Our starting design is a minibinder of 83 residues that lays its first and third helices against an RNA polymerase sigma-70 region 2 domain-containing protein from Actinoplanes. Every structure and binding effect here is a computed prediction, not a measurement.

The target: MTMLSDQSLHQSLVSRIAAGDPAALRMLYGALCEAAYREIQRVLSHPHDVEAVVQATFVEVWWLARYHTQNDDIPAWVTAVAAHRAAERHRVVTSGAHLEEEDNRLILTRILG

The starting binder: DEEFREYLAKRLKYAQQGVEELREKGYDEEAVDKAEKYANKTIELLENSDDFEKIYKKIDNIAEYLDEIMEGKDPDEVFKILN

Modelled complex:
Amino acid sequence: MTMLSDQSLHQSLVSRIAAGDPAALRMLYGALCEAAYREIQRVLSHPHDVEAVVQATFVEVWWLARYHTQNDDIPAWVTAVAAHRAAERHRVVTSGAHLEEEDNRLILTRILG
Amino acid sequence: DEEFREYLAKRLKYAQQGVEELREKGYDEEAVDKAEKYANKTIELLENSDDFEKIYKKIDNIAEYLDEIMEGKDPDEVFKILN
Repeated sequence: MTMLSDQSLHQSLVSRIAAGDPAALRMLYGALCEAAYREIQRVLSHPHDVEAVVQATFVEVWWLARYHTQNDDIPAWVTAVAAHRAAERHRVVTSGAHLEEEDNRLILTRILG
Repeated sequence: DEEFREYLAKRLKYAQQGVEELREKGYDEEAVDKAEKYANKTIELLENSDDFEKIYKKIDNIAEYLDEIMEGKDPDEVFKILN
């Protein structure tokens, strides 16, 4: 029912993203951003860090969509990406390493432009 | 795809920094050497291949390995991440 409809819709959006359609990326973001935020906030609390990881998540979705057109659980994939990028950022931040953050925002601006 | 390659290079740089952090903290040299060799192979792949999905997965393997080692999990199980 709703789950089956959502699965078909998500796979359709991923196929369109793989074909270079930025409107599909915006639609998938709208569908999954809350779930992504929840995963990220399990690890990161500062709003700047959370925003950076959300940006990284959807940049990666843009580039990896072509490998996921047959994936039957797109929400699980996207939230796993978010969780992995959050853990990575947490480790980098706690190690004191320098972060280069502007690239993902600029990449998304270019895609969605 | 050069933009994706540059993105992956940045992520791999962060993974390499994590490997060096293990060395600086005095983790077992075998554990550090295994991650370093895996990272070096991943760098070679990044420089010589367009198989970006494979490169992406290898970078994530390094990140998982770093997390598991820092959590103190069984080294024998953790080493399998990098096989």

On the binder's first helix, Phe4 and Tyr7 rest against target Trp63, Arg11 pairs with target Glu88, and Tyr14 lies on target Val92 and Leu99. On its third helix, Tyr56 hydrogen-bonds to target Glu60 and Arg85, while Asp60 and Asp67 form salt bridges with target Arg85 and Arg91, respectively. Each trial mutates the current lead, the best binder so far, and is judged against it.

We begin with Glu3→Gln, Lys10→Val and Asp60→Glu, which I read as a predicted loss for binding. Neutralizing binder positions 3 and 10 removes their salt bridges, to target Arg110 and to target Glu100 and Asp103. The longer acid at binder position 60 leaves target Arg85 and hydrogen-bonds to target His84, but sits near the target's own Glu60. Lost pairing and added repulsion could both contribute.

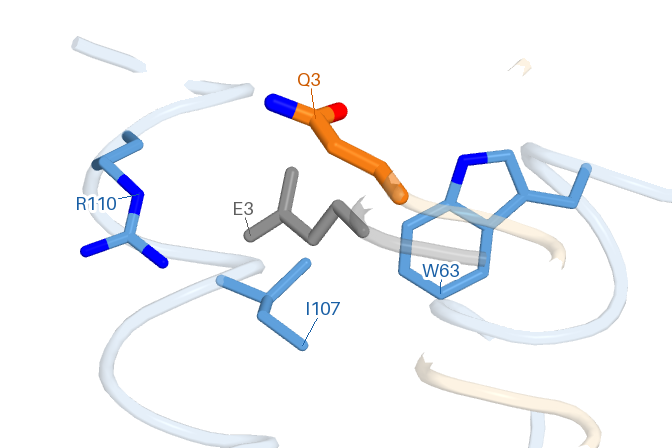
Glu3→Gln near target Trp63, Ile107 and Arg110, with the old side chain gray, the new one orange and the target's residues blue. Dashes in these pictures mark polar contacts in a single prediction; a bond that most other predictions lack is treated as absent in the text.

Next come Leu66→Trp, Asp67→Glu and Met70→Leu, and modelled binding worsens sharply. All three binder positions originally meet target Arg91. Tryptophan still leans on it, but the glutamate loses the salt bridge and leucine loses steady contact. Keeping a charge, it seems, does not guarantee keeping its geometry.

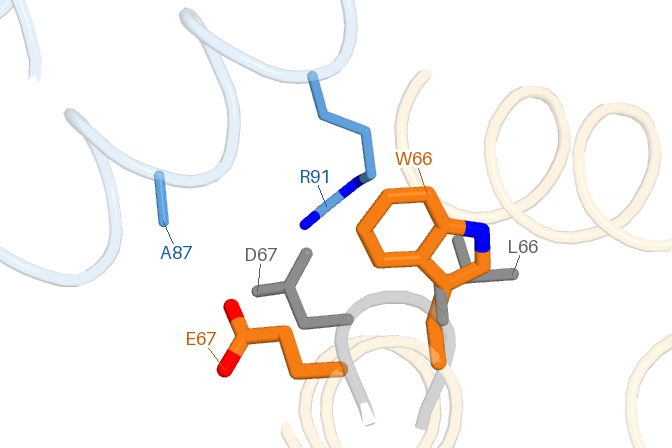
Asp67→Glu and Leu66→Trp beside target Ala87 and Arg91.

Introducing Tyr7→Phe, Arg11→Lys and Tyr56→Met greatly lowers predicted affinity. No reliable pose emerges, so the new contacts are unknown. Both binder tyrosines had hydrogen-bonded to target Glu60, which neither replacement side chain can do, though we cannot separate that from the change at position 11.

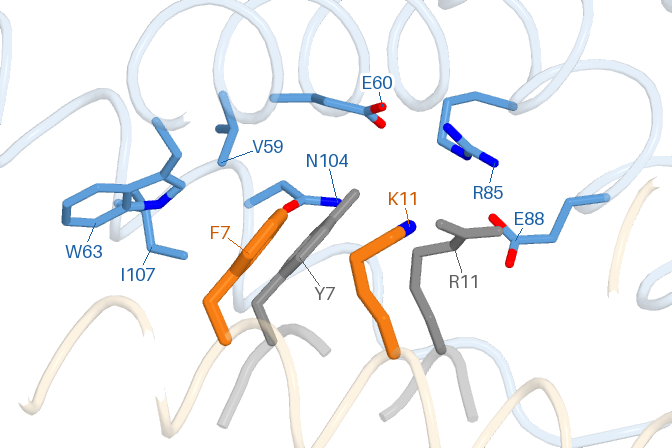
Tyr7→Phe and Arg11→Lys with target Glu60, Trp63, Arg85 and Glu88.

The outcome of Glu21→Pro, Asp60→Gln and Ala63→Leu is a computed loss of binding. Proline gives up the contact with target Ser95 and may strain the first helix. Glutamine reaches target Arg85 with a hydrogen bond in place of a salt bridge. Leucine adds packing against target Glu88, apparently too little to compensate.

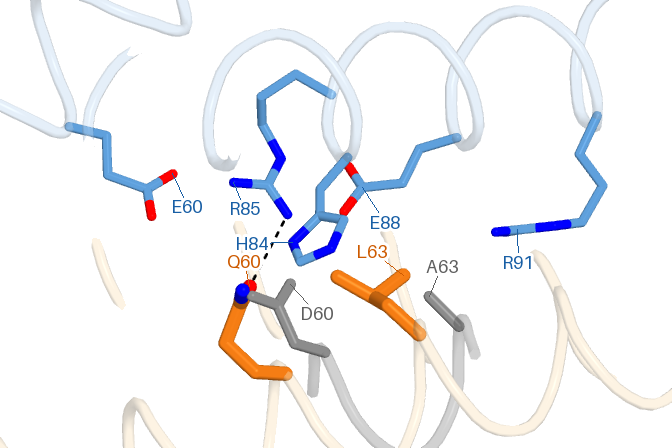
Asp60→Gln and Ala63→Leu among target His84, Arg85, Glu88 and Arg91.

Now compare Glu3→Leu, Lys10→Pro, Glu53→Ala and Ala63→Leu with the current lead: the prediction is strongly negative. The binder's placement becomes uncertain. The charges that paired with target Arg110, Glu100 and Asp103 are gone, and alanine offers target Tyr67 little surface. A proline within the first helix is another suspect, since it lacks the backbone hydrogen a helix normally uses.

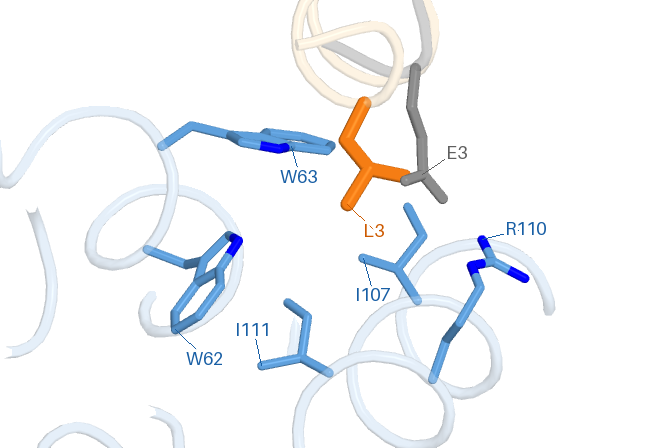
Glu3→Leu laid onto the earlier pose, near target Trp63, Ile107 and Arg110.

Together, Lys10→Ala, Arg11→Lys, Glu53→Ile and Ala63→Lys may render the binder far less potent, according to the model. There is no trustworthy pose to inspect. Alanine cannot keep the salt bridges at binder position 10, and lysine lacks the flat guanidinium with which Arg11 met target Glu88. The new lysine at position 63 might also be repelled by target Arg91.

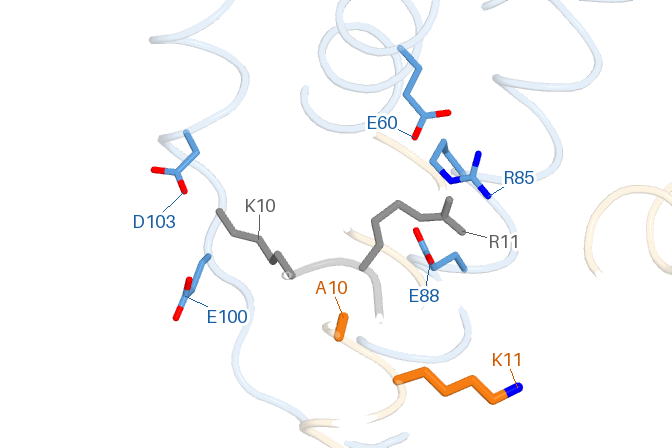
Arg11→Lys and Lys10→Ala laid onto the earlier pose, with target Arg85, Glu88, Glu100 and Asp103.

As I see it, Tyr7→Arg, Arg11→Tyr and Tyr14→His amount to a large predicted loss. The model cannot settle on a pose. These binder positions form a stripe along the first helix, with rings on target Trp63 and Leu99 and a positive charge between them. Rearranging that pattern plausibly spoils the match.

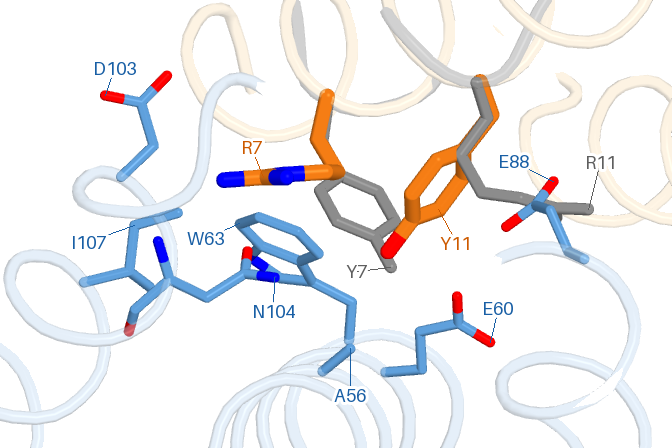
Tyr7→Arg and Arg11→Tyr laid onto the earlier pose, with target Glu60, Trp63 and Glu88.

Turning to Glu21→Tyr, Asp60→Asn and Glu64→Asp, we find that predicted binding improves. Tyrosine keeps the contact with target Ser95. Asparagine trades the salt bridge to target Arg85 for packing on target His84, and the shorter aspartate hydrogen-bonds to that histidine, where glutamate had no steady contact. Binder Arg11 and Tyr14 also gain packing against target Glu88. Engaging the histidine may help, although no mutation is tested alone. All three go into the current lead.

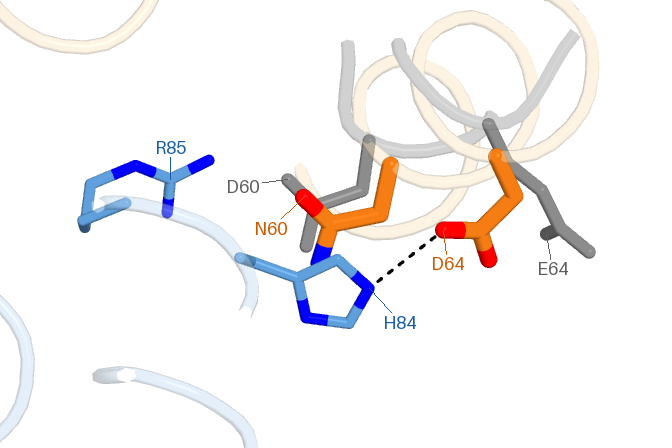
Asp60→Asn and Glu64→Asp beside target His84 and Arg85.

Putting Tyr7→Asn, Lys10→Leu, Glu53→Phe and Asp67→Asn into this binder sharply lowers its computed affinity. The pose is too uncertain to read. Binder Lys10 was by now only grazing target Glu100, so it had little to lose. Removing the ring that covered target Trp63, or the charge that paired with target Arg91, seems a likelier cost.

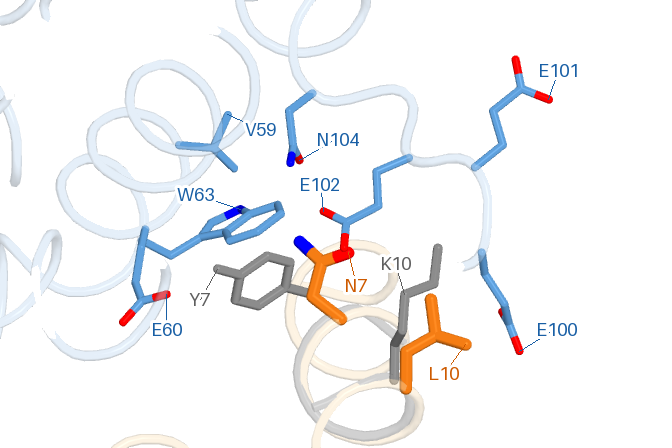
Tyr7→Asn and Lys10→Leu laid onto the earlier pose, with target Glu60, Trp63 and Glu100.

The result of Lys10→Ser, Tyr21→Glu, Glu53→Leu and Asp67→Ile is a predicted gain in binding. The pose shifts. Isoleucine gives up the salt bridge to target Arg91 and packs against that residue and target Ala87 and Glu88. The restored binder Glu21 takes over the salt bridge and hydrogen-bonds to target Ser95. Arginine has a greasy stem and a charged tip, so this division of labor makes chemical sense.

Meanwhile, serine meets target Glu102 and leucine rests on target Tyr67. Binder Phe4 extends to target Arg66 and Tyr67, and binder Tyr7 gains packing on target Val59 while losing its hydrogen bond to target Glu60. The credit belongs to the set, and all four mutations carry forward.

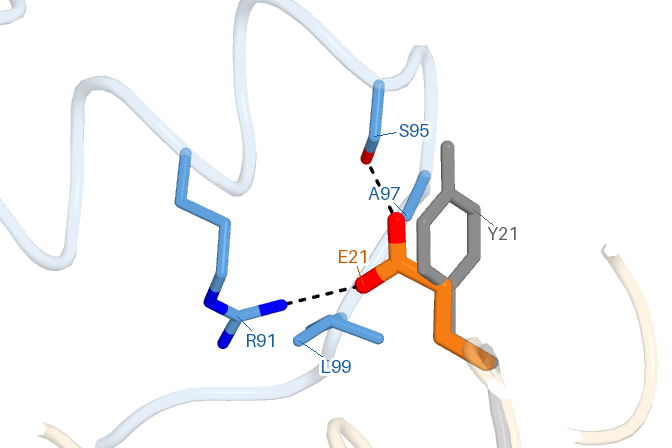
Tyr21→Glu with target Arg91, Ser95, Ala97 and Leu99, the old binder laid onto the new pose.

Set against this lead, Asp1→Gln, Gln17→Met, Gly18→Leu and Asn60→Lys compute as negative for binding. Leucine adds packing on target Val92 and Leu99, but the other mutations each surrender a polar contact: position 1 with target Arg66, position 17 with the backbone of target Glu100, and position 60 with target Arg85. Binder Glu21 also loses its salt bridge to target Arg91, although binder Glu71 forms one.

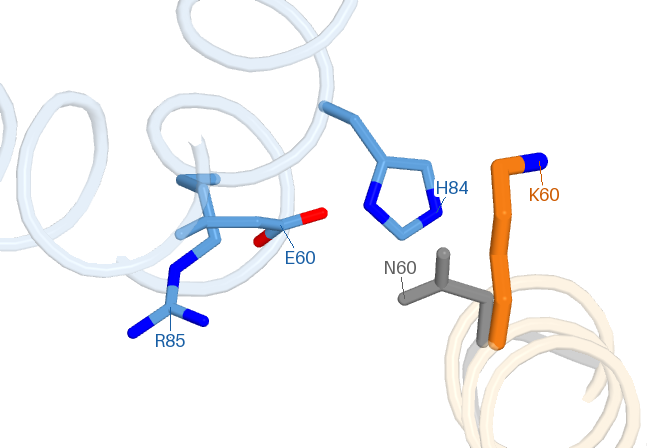
Asn60→Lys near target Glu60, His84 and Arg85.

Leu53→Val, Asn60→Leu, Leu66→Tyr and Met70→Gln are expected to leave the binder much less potent. Valine and tyrosine keep their partners, target Tyr67 and Arg91. Leucine stays on target His84 but cannot hydrogen-bond to target Arg85, and glutamine loses methionine's packing on target Arg91 and Ser95. The pose moves, and binder Tyr7 leaves target Val59, suggesting that the effects spread across the interface.

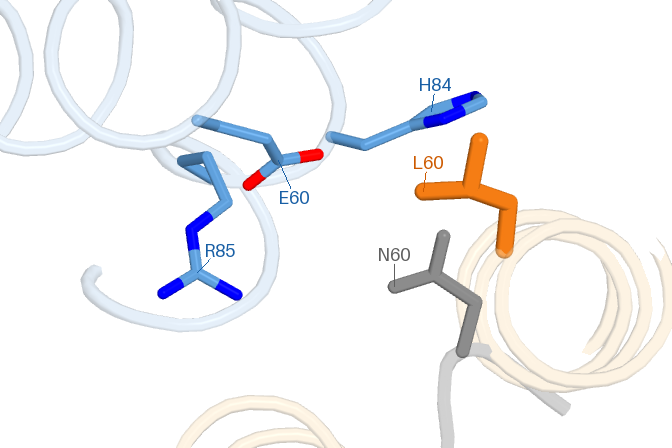
Asn60→Leu near target Glu60, His84 and Arg85.

I read Ile62→Leu, Ala63→Ser and Met70→Glu as a modelled loss. Binder position 62 has no steady target contact either way. Serine gains a hydrogen bond to target Glu88, and glutamate a salt bridge to target Arg91. However, the methionine's packing goes, and binder Phe4 leaves target Arg66 and Tyr67. Exposed polar contacts compete with water and may not repay lost packing.

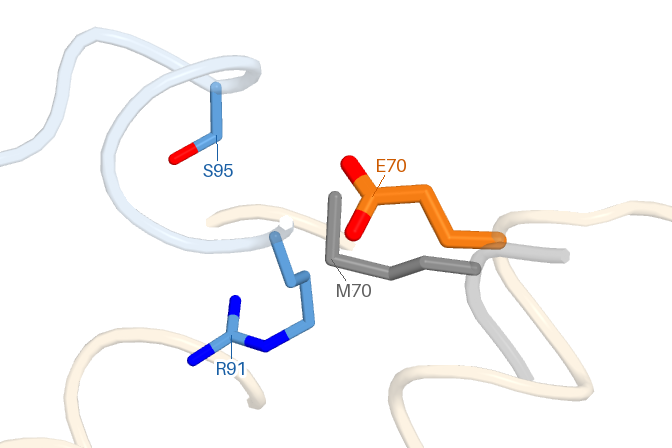
Met70→Glu beside target Arg91 and Ser95.

With Ser10→Lys, Lys25→Arg, Leu53→Phe and Asp64→Glu, predicted binding worsens greatly. Lysine only brushes the target's acidic loop, Glu100 to Glu102, and arginine loses the hydrogen bond to the backbone of target Ser95. Phenylalanine and glutamate keep their partners, target Tyr67 and His84, yet binder Phe4 and Tyr7 both shed packing. Perhaps the larger side chains disturb how the helices sit.

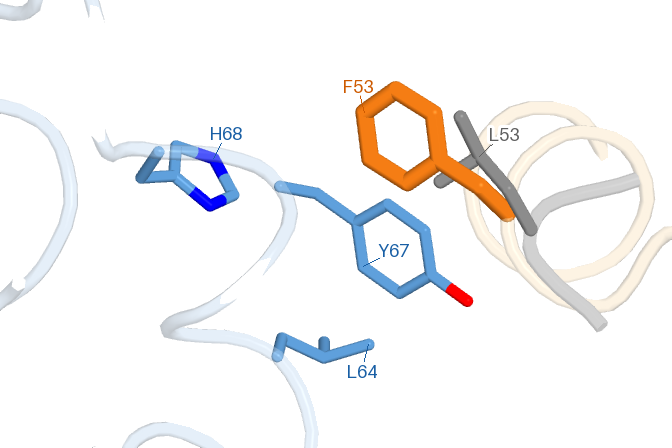
Leu53→Phe with target Leu64, Tyr67 and His68.

Introducing Asp1→Phe, Glu3→Asp, Tyr14→Phe and Ile67→Asn lowers expected affinity. Binder position 1 swaps its salt bridge with target Arg66 for packing on target Glu102 and Ile107, and the shortened position 3 hardly reaches target Trp63. Phenylalanine preserves the packing at position 14, adding target Val92. Asparagine hydrogen-bonds to target Arg91 but abandons target Ala87 and Glu88, and binder Glu21 loses its salt bridge, so a looser fit here may contribute.

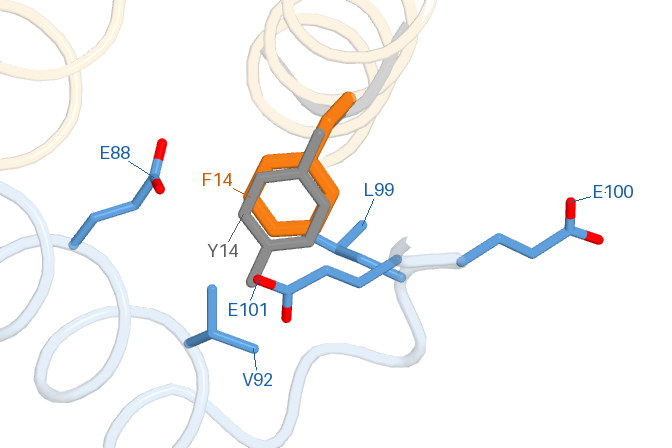
Tyr14→Phe among target Glu88, Val92, Leu99, Glu100 and Glu101.

The outcome of Tyr14→Arg, Glu21→Trp and Leu53→Trp is a large predicted loss of binding. Arginine finds a salt bridge with target Glu102 but gives up the ring's packing on target Glu88 and Leu99. Tryptophan at binder position 21 cannot keep the polar contacts with target Arg91 and Ser95. At position 53 it spreads onto target Leu64 and His68, apparently without making up the difference.

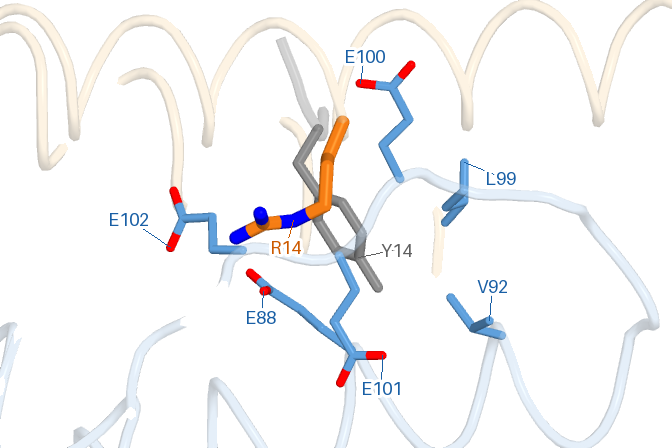
Tyr14→Arg among target Glu88, Leu99, Glu100 and Glu102.

The best design overall is therefore the one from the tenth trial. It differs from the start by Lys10→Ser, Glu53→Leu, Asp60→Asn, Glu64→Asp and Asp67→Ile, with a confidently modelled interface and better predicted binding.

Its sequence: DEEFREYLASRLKYAQQGVEELREKGYDEEAVDKAEKYANKTIELLENSDDFLKIYKKINNIADYLIEIMEGKDPDEVFKILN

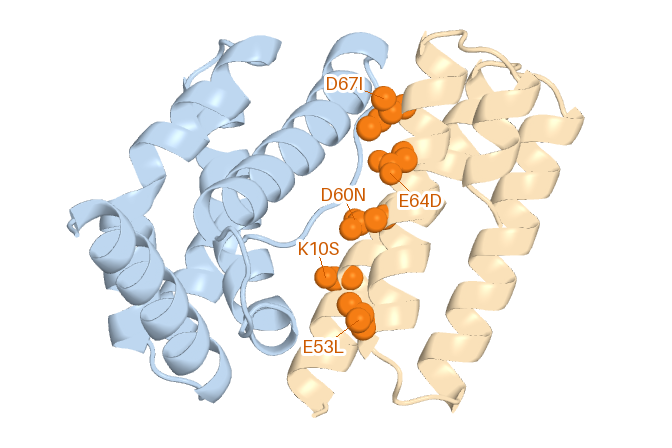
The whole final complex, with the target pale blue, the binder pale orange and the side chains that differ from the start as orange spheres.

So what does this target want? Remembering that the mutations always came in groups, the predictions favor aromatic rings at binder positions 4, 7, 14 and 56, covering target Trp63, Leu64 and Leu99 and the surface around target Glu60. They favor keeping binder Arg11, now paired with that glutamate, and a moderately sized leucine at position 53 against target Tyr67. Target Arg91 appears best served by nonpolar packing from binder Leu66, Ile67 and Met70, with charge from binder Glu21. Short polar side chains at binder positions 60 and 64 suit target His84 and Arg85, while binder Gln17 and Lys25 hold on to the target's backbone.

The predictions discourage proline in the first helix, stripping the rings from binder positions 7, 14 or 56, and extra bulk at positions 53 and 66. They also discourage trading packing for exposed polar contacts: several variants regain binder Tyr7's hydrogen bond and Arg11's original salt bridge, and are still predicted to bind less well.